Side-chain changes in a minibinder against a YceI family protein

The target is a YceI family protein from Bacteroidota: MKPFKFLLALLLIGFASTQVSAQRMMTREGYIKFFSSTAVEDIEAASNQASSVLEKNTGKIAFQVLMTSFSFEKALMQEHFNENYVESETYPKATFAGQIEDLSKVDFETEGTYNVTIKGTLTVHGVAQERTVSATIKVEGENVLLETVFKVKPADHDIEIPSVVRDNIARELEVTVKAKYAPLNR

Our starting minibinder is: MKLDLKKYSQEELLSILSAMRSIPEAEAAFEKYSKLYPKDDPRYQIVKYLYELIKEQDEELDEVLDSN

Folding the sequences together gives this model.
């Protein structure tokens, strides 16, 4: 009687602990690229240092990226981006806080690719804007891969493009996000 | 923490960030630099800044997921 009761208690404790730790997934090497295309020139910048956590049972997702982690081909453009456009000393990071709206479409225990809608708040330059984006979720072993492409207008985030470079920088940027999550290690 | 990031190249910043993929890795990096460099050394300062930033990021990311 007593040994059987102790065994059941140990199994329940172990099971609960495993379920809690398995719900959250993380990366610190998320990829974010933005792309500006005009008749004058194309400009792109990318970071491979976005941090993100995904909670499987709620579909909640959060991102943070340092603005200074974006690499540009031209050092002068990178300097202007940080100092004049996003003002990275005052607003050092962009953030996203959101949720998979159609979470029931995703089975995180079954390998495959799922098309989802993510809704949340994107904060850039200290300005919050609601976003609804289409994304793919690929379940691959213990990893989850997120990919999305969406549009952002710098003006929606109070980022002013000076008139002297207005023809060089698009009014609407294409943003690509790719994140490969692994089980959270804390 | 106040740190003038203009004093550091982007390559240097990204290299250190790549070594901090988890809290244990970030702690190990900070401990190593704390033993090698005095507190006024730029290498100590940037590693400390990034370590503290990563801890703050984890708290903020978890806070989003914890909220309703």
């Amino acid at each position: 009687m007593k040994p059987f009761k102790f065994l059941l208690a140990l199994l329940l404790i172990g099971f609960a602990s495993t379920q809690v730790s398995a719900q959250r997934m993380m990366t610190r090497e998320g990829y974010i690229k933005f792309f500006s295309s005009t008749a004058v020139e194309d400009i792109e910048a990318a970071s491979n240092q976005a941090s993100s956590v995904l909670e499987k049972n709620t579909g909640k997702i959060a991102f943070q990226v340092l603005m200074t982690s974006f690499s540009f081909e031209k050092a002068l453009m990178q300097e202007h981006f940080n100092e004049n456009y996003v003002e990275s000393e005052t607003y050092p990071k962009a953030t996203f806080a959101g949720q998979i709206e159609d979470l029931s479409k995703v089975d995180f225990e079954t390998e495959g690719t799922y098309n989802v809608t993510i809704k949340g708040t994107l904060t850039v330059h200290g300005v919050a804007q609601e976003r609804t984006v289409s994304a793919t979720i690929k379940v691959e072993g213990e990893n989850v891969l997120l990919e999305t492409v969406f549009k952002v207008k710098p003006a929606d985030h109070d980022i002013e493009i000076p008139s002297v470079v207005r023809d060089n920088i698009a009014r609407e940027l294409e943003v690509t996000v790719k994140a490969k999550y692994a089980p959270l290690n804390r | 923490m106040k740190l003038d990031l203009k004093k550091y190249s982007q390559e240097e910043l990204l290299s250190i960030l790549s070594a901090m993929r988890s809290i244990p890795e970030a702690e190990a990096a900070f401990e190593k630099y704390s033993k090698l460099y005095p507190k006024d050394d730029p290498r100590y300062q940037i590693v400390k800044y990034l370590y503290e930033l990563i801890k703050e990021q984890d708290e903020e990311l978890d806070e989003v997921l914890d909220s309703n």

Every structure here is a model, and every effect on binding is a computed estimate that no experiment has checked.

1. We begin with Asn68Thr, which leaves predicted binding essentially unchanged. This is the binder's last residue, on a short tail, and both side chains only graze the target's Lys60. The starting design remains the parent, our best so far and the basis for the next change.

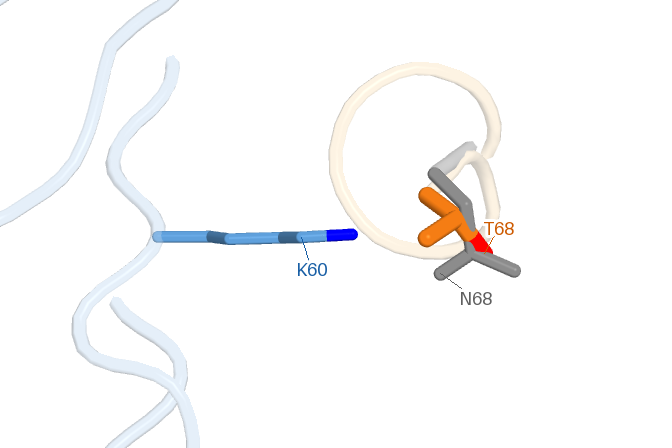
Asn68Thr beside target Lys60, with the old side chain gray, the new one orange and target residues blue. In every panel, a dashed line is a polar contact in that particular model; the description keeps to bonds found in a majority of the models.

2. Leu53His, in the binder's third helix, is a large predicted gain. Histidine rests against target Leu66, as leucine does, while binder Arg21 loses contact with target Glu29. A more polar side chain may suit this spot, but the contacts do not explain so large an effect. This design becomes the parent.

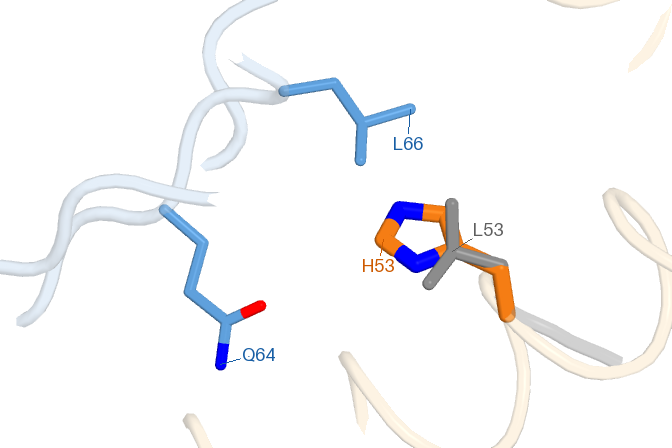
Leu53His with target Gln64 and Leu66.

3. Asp66Ala is expected to hurt badly. At the end of the third helix, the aspartate forms a salt bridge with target Arg24, whereas alanine merely brushes target Lys60. Other contacts shift too, but losing the charge pair is the likeliest cause. We keep aspartate.

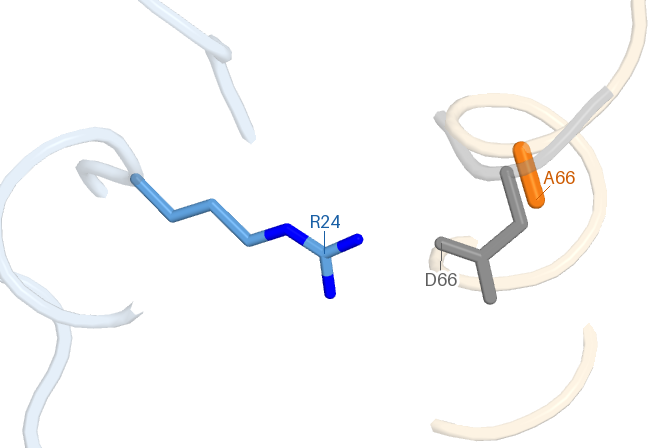
Asp66Ala with target Arg24.

4. Asp4Glu, in the binder's opening loop, is predicted to weaken binding. The aspartate lies against target Glu89 despite their like charges. Glutamate loses that packing yet stays near the same negative charge, so it may keep the repulsion without the compensation.

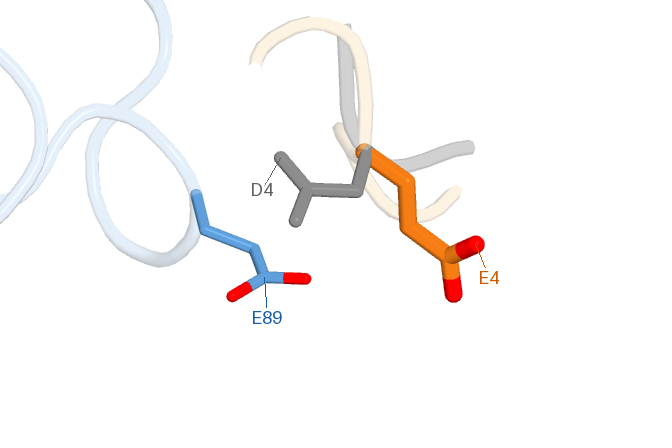
Asp4Glu next to target Glu89.

5. Asn68Phe is strongly disfavored by the calculation. The parent's asparagine hardly reaches target Lys60, yet with phenylalanine the binder cannot be placed reliably on the target. A bulky aromatic ring may be unwelcome on this tail, though we have no dependable structure to show why.

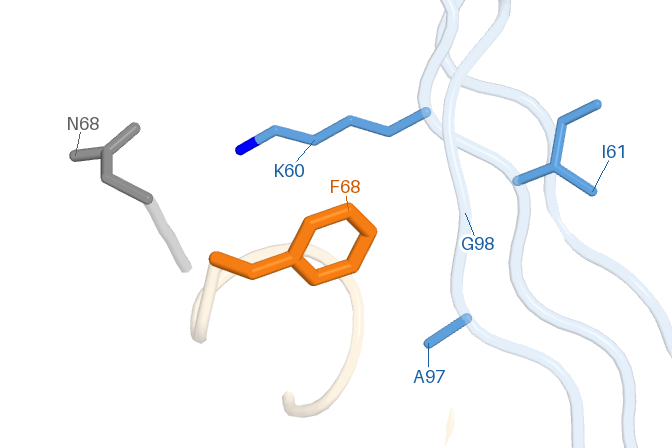
Asn68Phe with target Lys60, Ile61, Ala97 and Gly98.

6. Leu13Ile, in the first helix, is a predicted loss. Leucine leans on target Thr68, while isoleucine makes no consistent contact. The two are the same size, so shape probably matters: isoleucine branches nearer the backbone and presents less bulk at its tip.

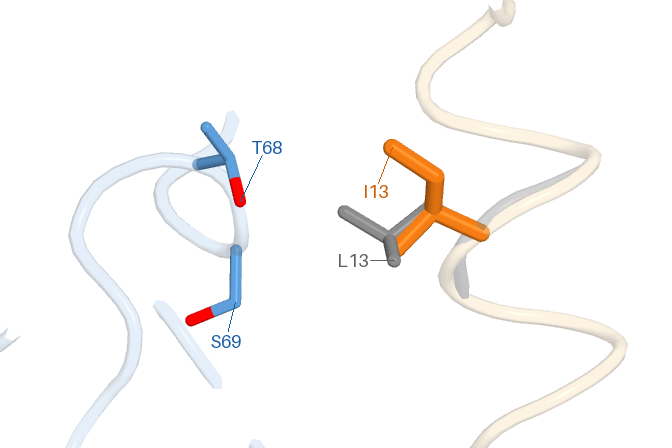
Leu13Ile near target Thr68 and Ser69.

7. Leu61Phe is predicted to strengthen binding. From the third helix, leucine covers Ser51, Val53, Ala62, Phe63 and Gln64 on the target's strands. Phenylalanine keeps these and also reaches target Met26 and Ser52, suggesting that a broad, flat ring fits this surface more fully.

Nearby, binder Ile54 now meets target Arg28, and binder Glu56 pairs with target Lys93. In exchange, binder Asp58 loses its salt bridge to target Arg28, and binder Gln57 and Leu65 give up some packing. The new parent carries both His53 and Phe61.

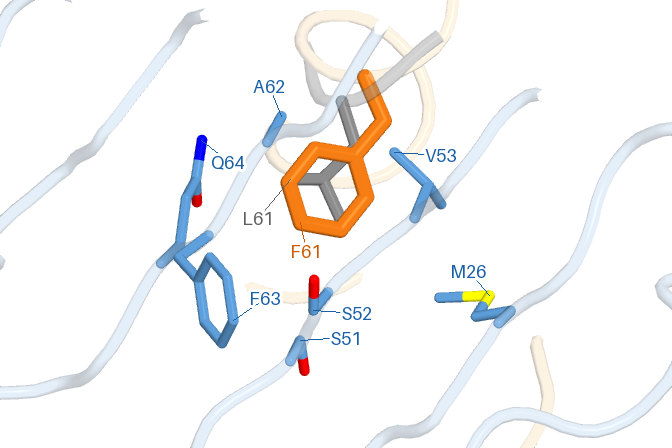
Leu61Phe among target Met26, Ser51, Ser52, Val53, Ala62, Phe63 and Gln64.

8. Lys2Asp is predicted to impair binding severely. In the opening loop, lysine lies along target Glu89, which aspartate scarcely touches. Binder Leu5 also loses contact with that glutamate. Replacing a positive side chain with a short negative one plausibly pushes the loop away from the acid.

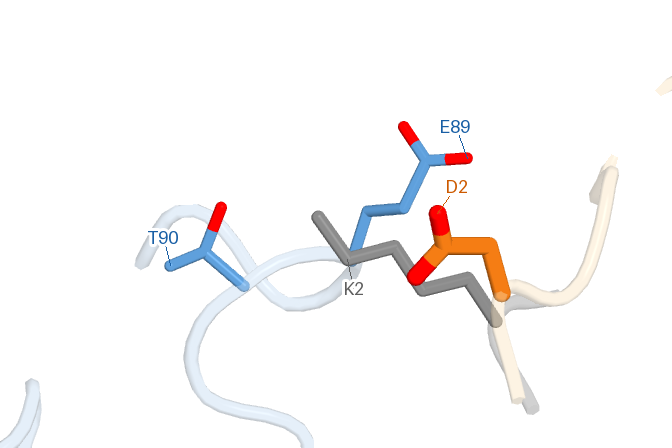
Lys2Asp with target Glu89 and Thr90.

9. Leu65Arg brings a large predicted loss. This third-helix leucine nestles among target Arg24, Val53 and Lys60, and makes a backbone hydrogen bond to the lysine. With arginine, no trustworthy arrangement of the complex emerges. We can only infer that a long, positive side chain fits poorly beside a valine and two positive neighbors.

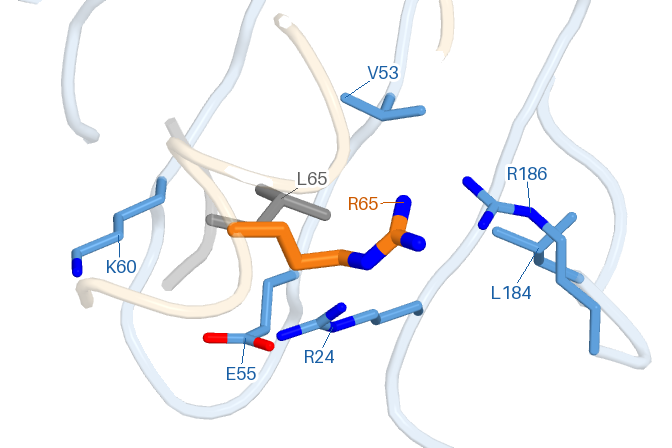
Leu65Arg laid onto the parent's pose, near target Arg24, Val53, Glu55 and Lys60.

10. Met20Leu, in the loop after the first helix, is expected to hurt considerably. Either residue only skims target Arg28, so local contacts offer no explanation. Farther off, binder Leu5 leaves target Asn82 and Glu89 for target Thr68, which binder Tyr8 no longer contacts. The cost may therefore be indirect.

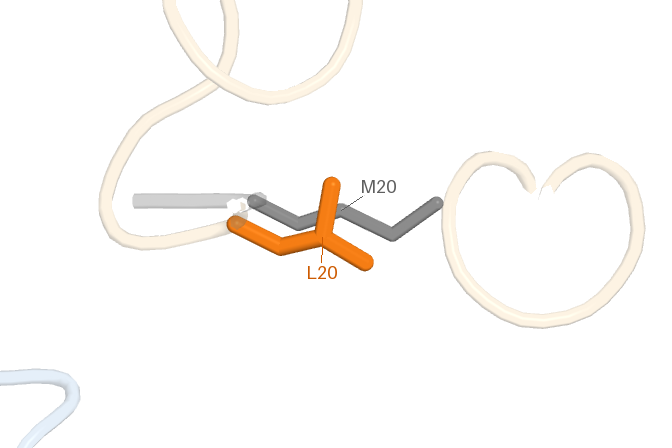
Met20Leu, with no target residue close enough to be drawn.

11. Leu17Phe is predicted to weaken binding sharply. Leucine, in the first helix, sits against target Gln49, and the ring adds target Leu66, Thr68 and Ser69. However, binder Leu5 again parts from target Asn82 and Glu89, and binder Tyr8 from target Thr68. The extra contact seems to come at the expense of the opening loop.

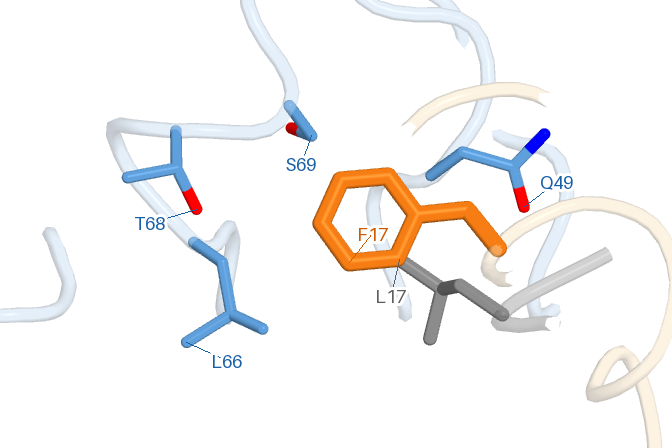
Leu17Phe with target Gln49, Leu66, Thr68 and Ser69.

12. Asn68Glu is neutral in the calculation. A negative charge could in principle pair with target Lys60, but glutamate makes only the same glancing contact as asparagine. The parent stays as it is.

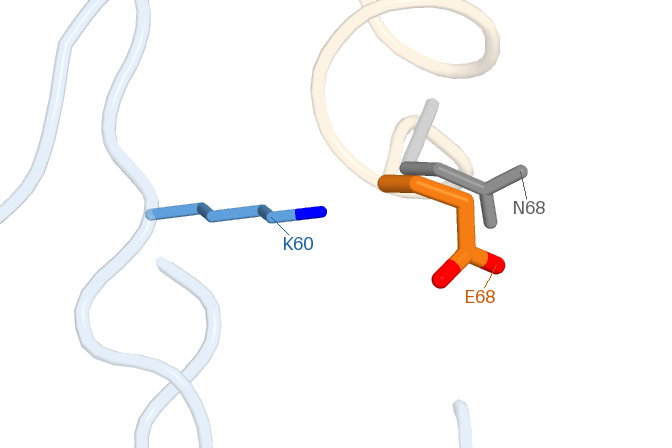
Asn68Glu beside target Lys60.

13. Leu17Val is heavily disfavored by the calculation. The shorter valine loses leucine's contact with target Gln49 and finds no steady replacement, and binder Leu5 and Tyr8 lose the same partners as with phenylalanine. Since shrinking and enlarging both cost so much, leucine's particular shape may help seat this part of the binder.

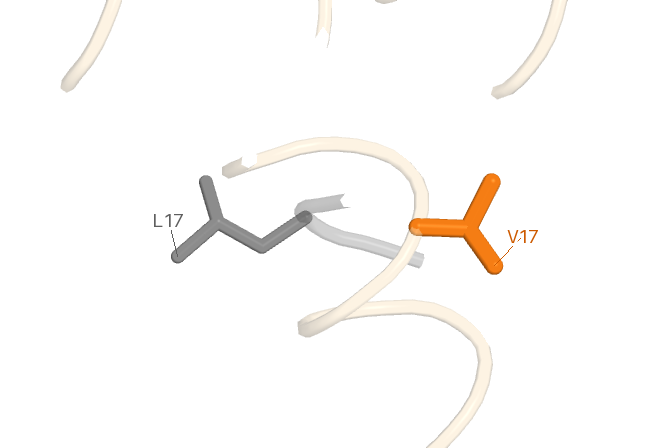
Leu17Val, with the parent laid onto the new pose and no target residue near enough to draw.

14. Gln57Asp, in the third helix, is predicted to impair binding. Glutamine hydrogen-bonds to target Arg28 and Ser51 and rests on target Gln64. Aspartate keeps the packing but trades those bonds for a salt bridge to target Lys93. Target Arg28 also loses binder Arg21 and Ile54, while regaining binder Asp58. The added charge pairs apparently do not repay what is lost.

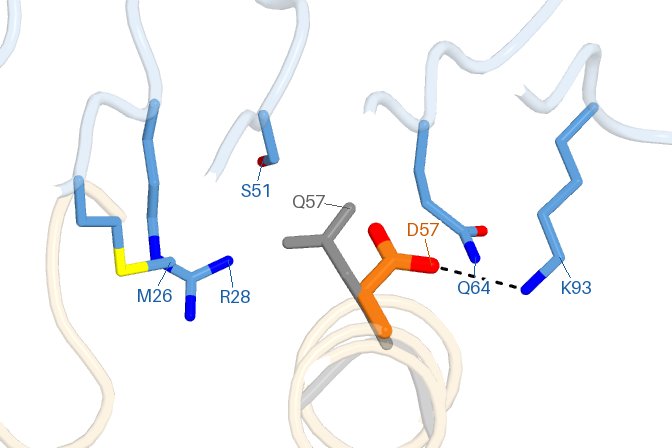
Gln57Asp with target Met26, Arg28, Ser51, Gln64 and Lys93.

15. Tyr8Phe is expected neither to help nor to hurt. Both rings reach from the opening loop to target Thr68, which suggests that the hydroxyl contributes little. The parent keeps its tyrosine.

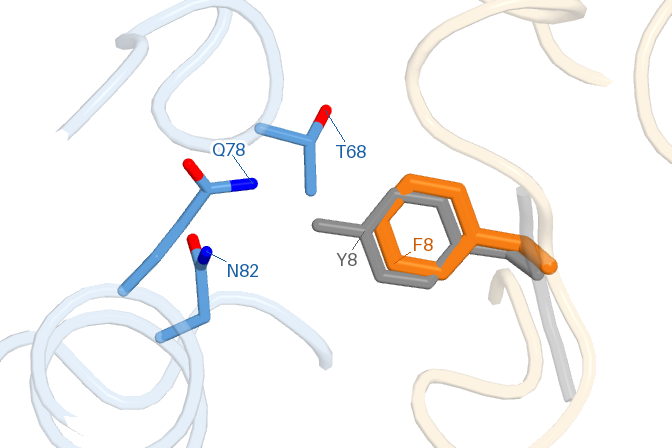
Tyr8Phe near target Thr68, Gln78 and Asn82.

16. With Gln57Asn, we see a large predicted loss. Asparagine still touches target Gln64, but the hydrogen bonds to target Arg28 and Ser51 disappear, binder Ile54 leaves that arginine, and the opening loop's contacts shift. Like aspartate, it is one carbon shorter than glutamine, so reach is probably what both lack.

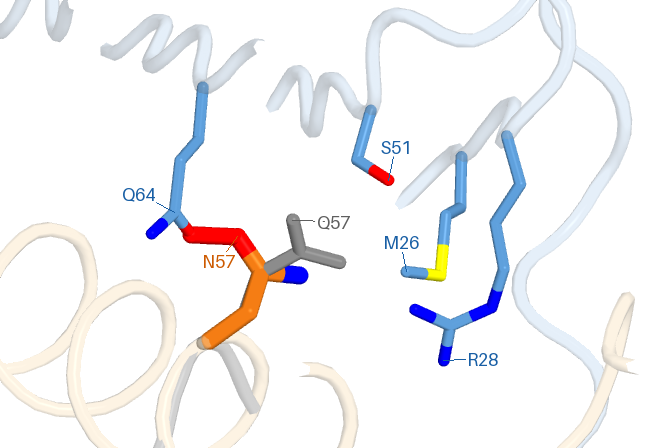
Gln57Asn with target Met26, Arg28, Ser51 and Gln64.

17. Leu17Arg is expected to hurt a great deal. Where leucine sits against target Gln49, arginine only grazes that residue and target Leu66. Binder Lys2 and Leu5 both let go of target Glu89, and Leu5 also leaves target Asn82. All three replacements disturb the opening loop, supporting a positioning role for leucine.

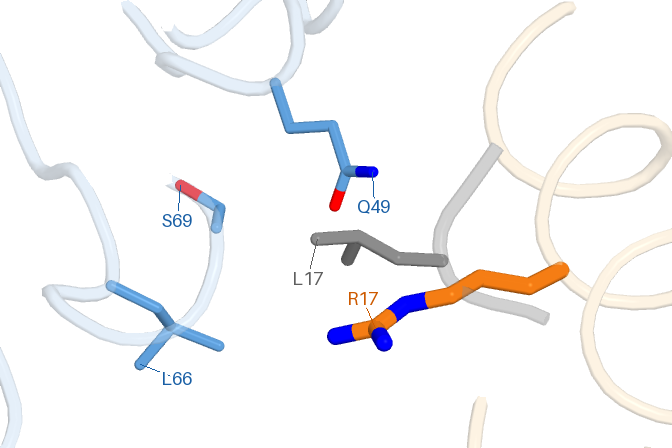
Leu17Arg with target Gln49, Leu66 and Ser69.

18. Asn68Ala makes no appreciable difference to predicted binding. Alanine, like asparagine, has only marginal contact with target Lys60, so the amide appears dispensable. Binder Asp58 recovers its salt bridge to target Arg28 without evident benefit, and the change is not carried forward.

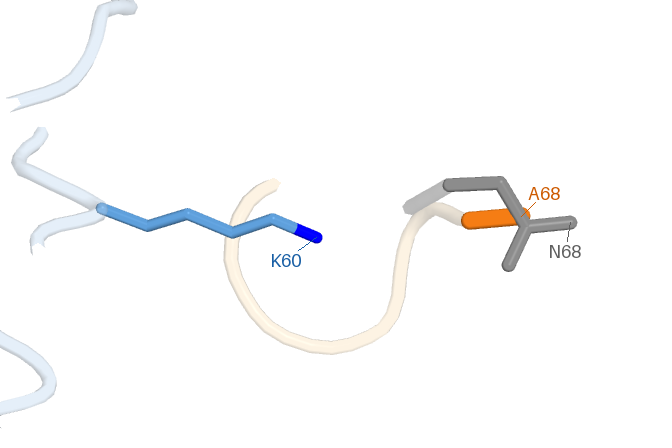
Asn68Ala beside target Lys60.

The best design overall, strongly favored by the calculation over the start, combines Leu53His and Leu61Phe: MKLDLKKYSQEELLSILSAMRSIPEAEAAFEKYSKLYPKDDPRYQIVKYLYEHIKEQDEEFDEVLDSN

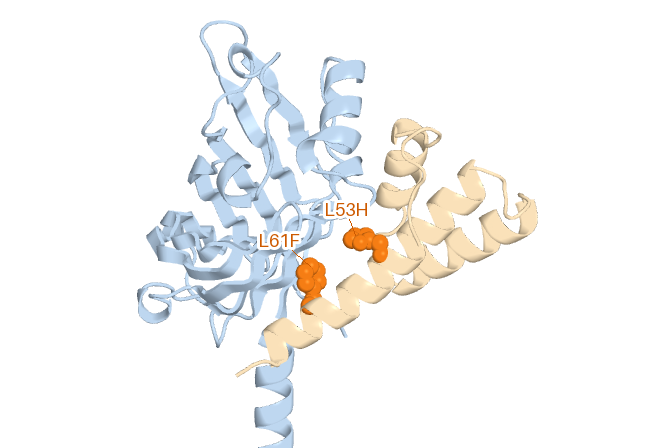
The final complex, with the target pale blue, the binder pale orange, and the Leu53His and Leu61Phe side chains as orange spheres.

So what does this target want? The predictions favor a helix laid across its strands, with an aromatic ring at binder position 61 covering the patch around target Met26, Val53 and Ala62. Nonpolar binder Val64 and Leu65 extend that surface. At binder position 53, histidine is much preferred to leucine, for reasons that remain unclear, and position 57 favors glutamine, long enough to hydrogen-bond to target Arg28 and Ser51.

Around this center, the binder's acids meet the target's positive charges: Glu56 and Glu60 pair with target Lys93, Asp58 and Asp62 with target Arg186, and Asp62 and Asp66 with target Arg24. Only Asp66 is tested directly, and removing its acid is a large predicted loss.

Elsewhere on the binder, the calculation favors leucines at 13 and 17, methionine at 20, and lysine at 2 beside target Glu89, with either tyrosine or phenylalanine at 8. Binder Gln10, never changed here, hydrogen-bonds to target Gln78 and the backbone of target Thr68 and Phe70.

The predictions argue against an acid at binder position 2, a longer acid at 4, a shorter side chain at 57, arginine at 65 and phenylalanine at the otherwise tolerant position 68. They also caution against adding contacts at one position when this unseats the opening loop or breaks existing hydrogen bonds.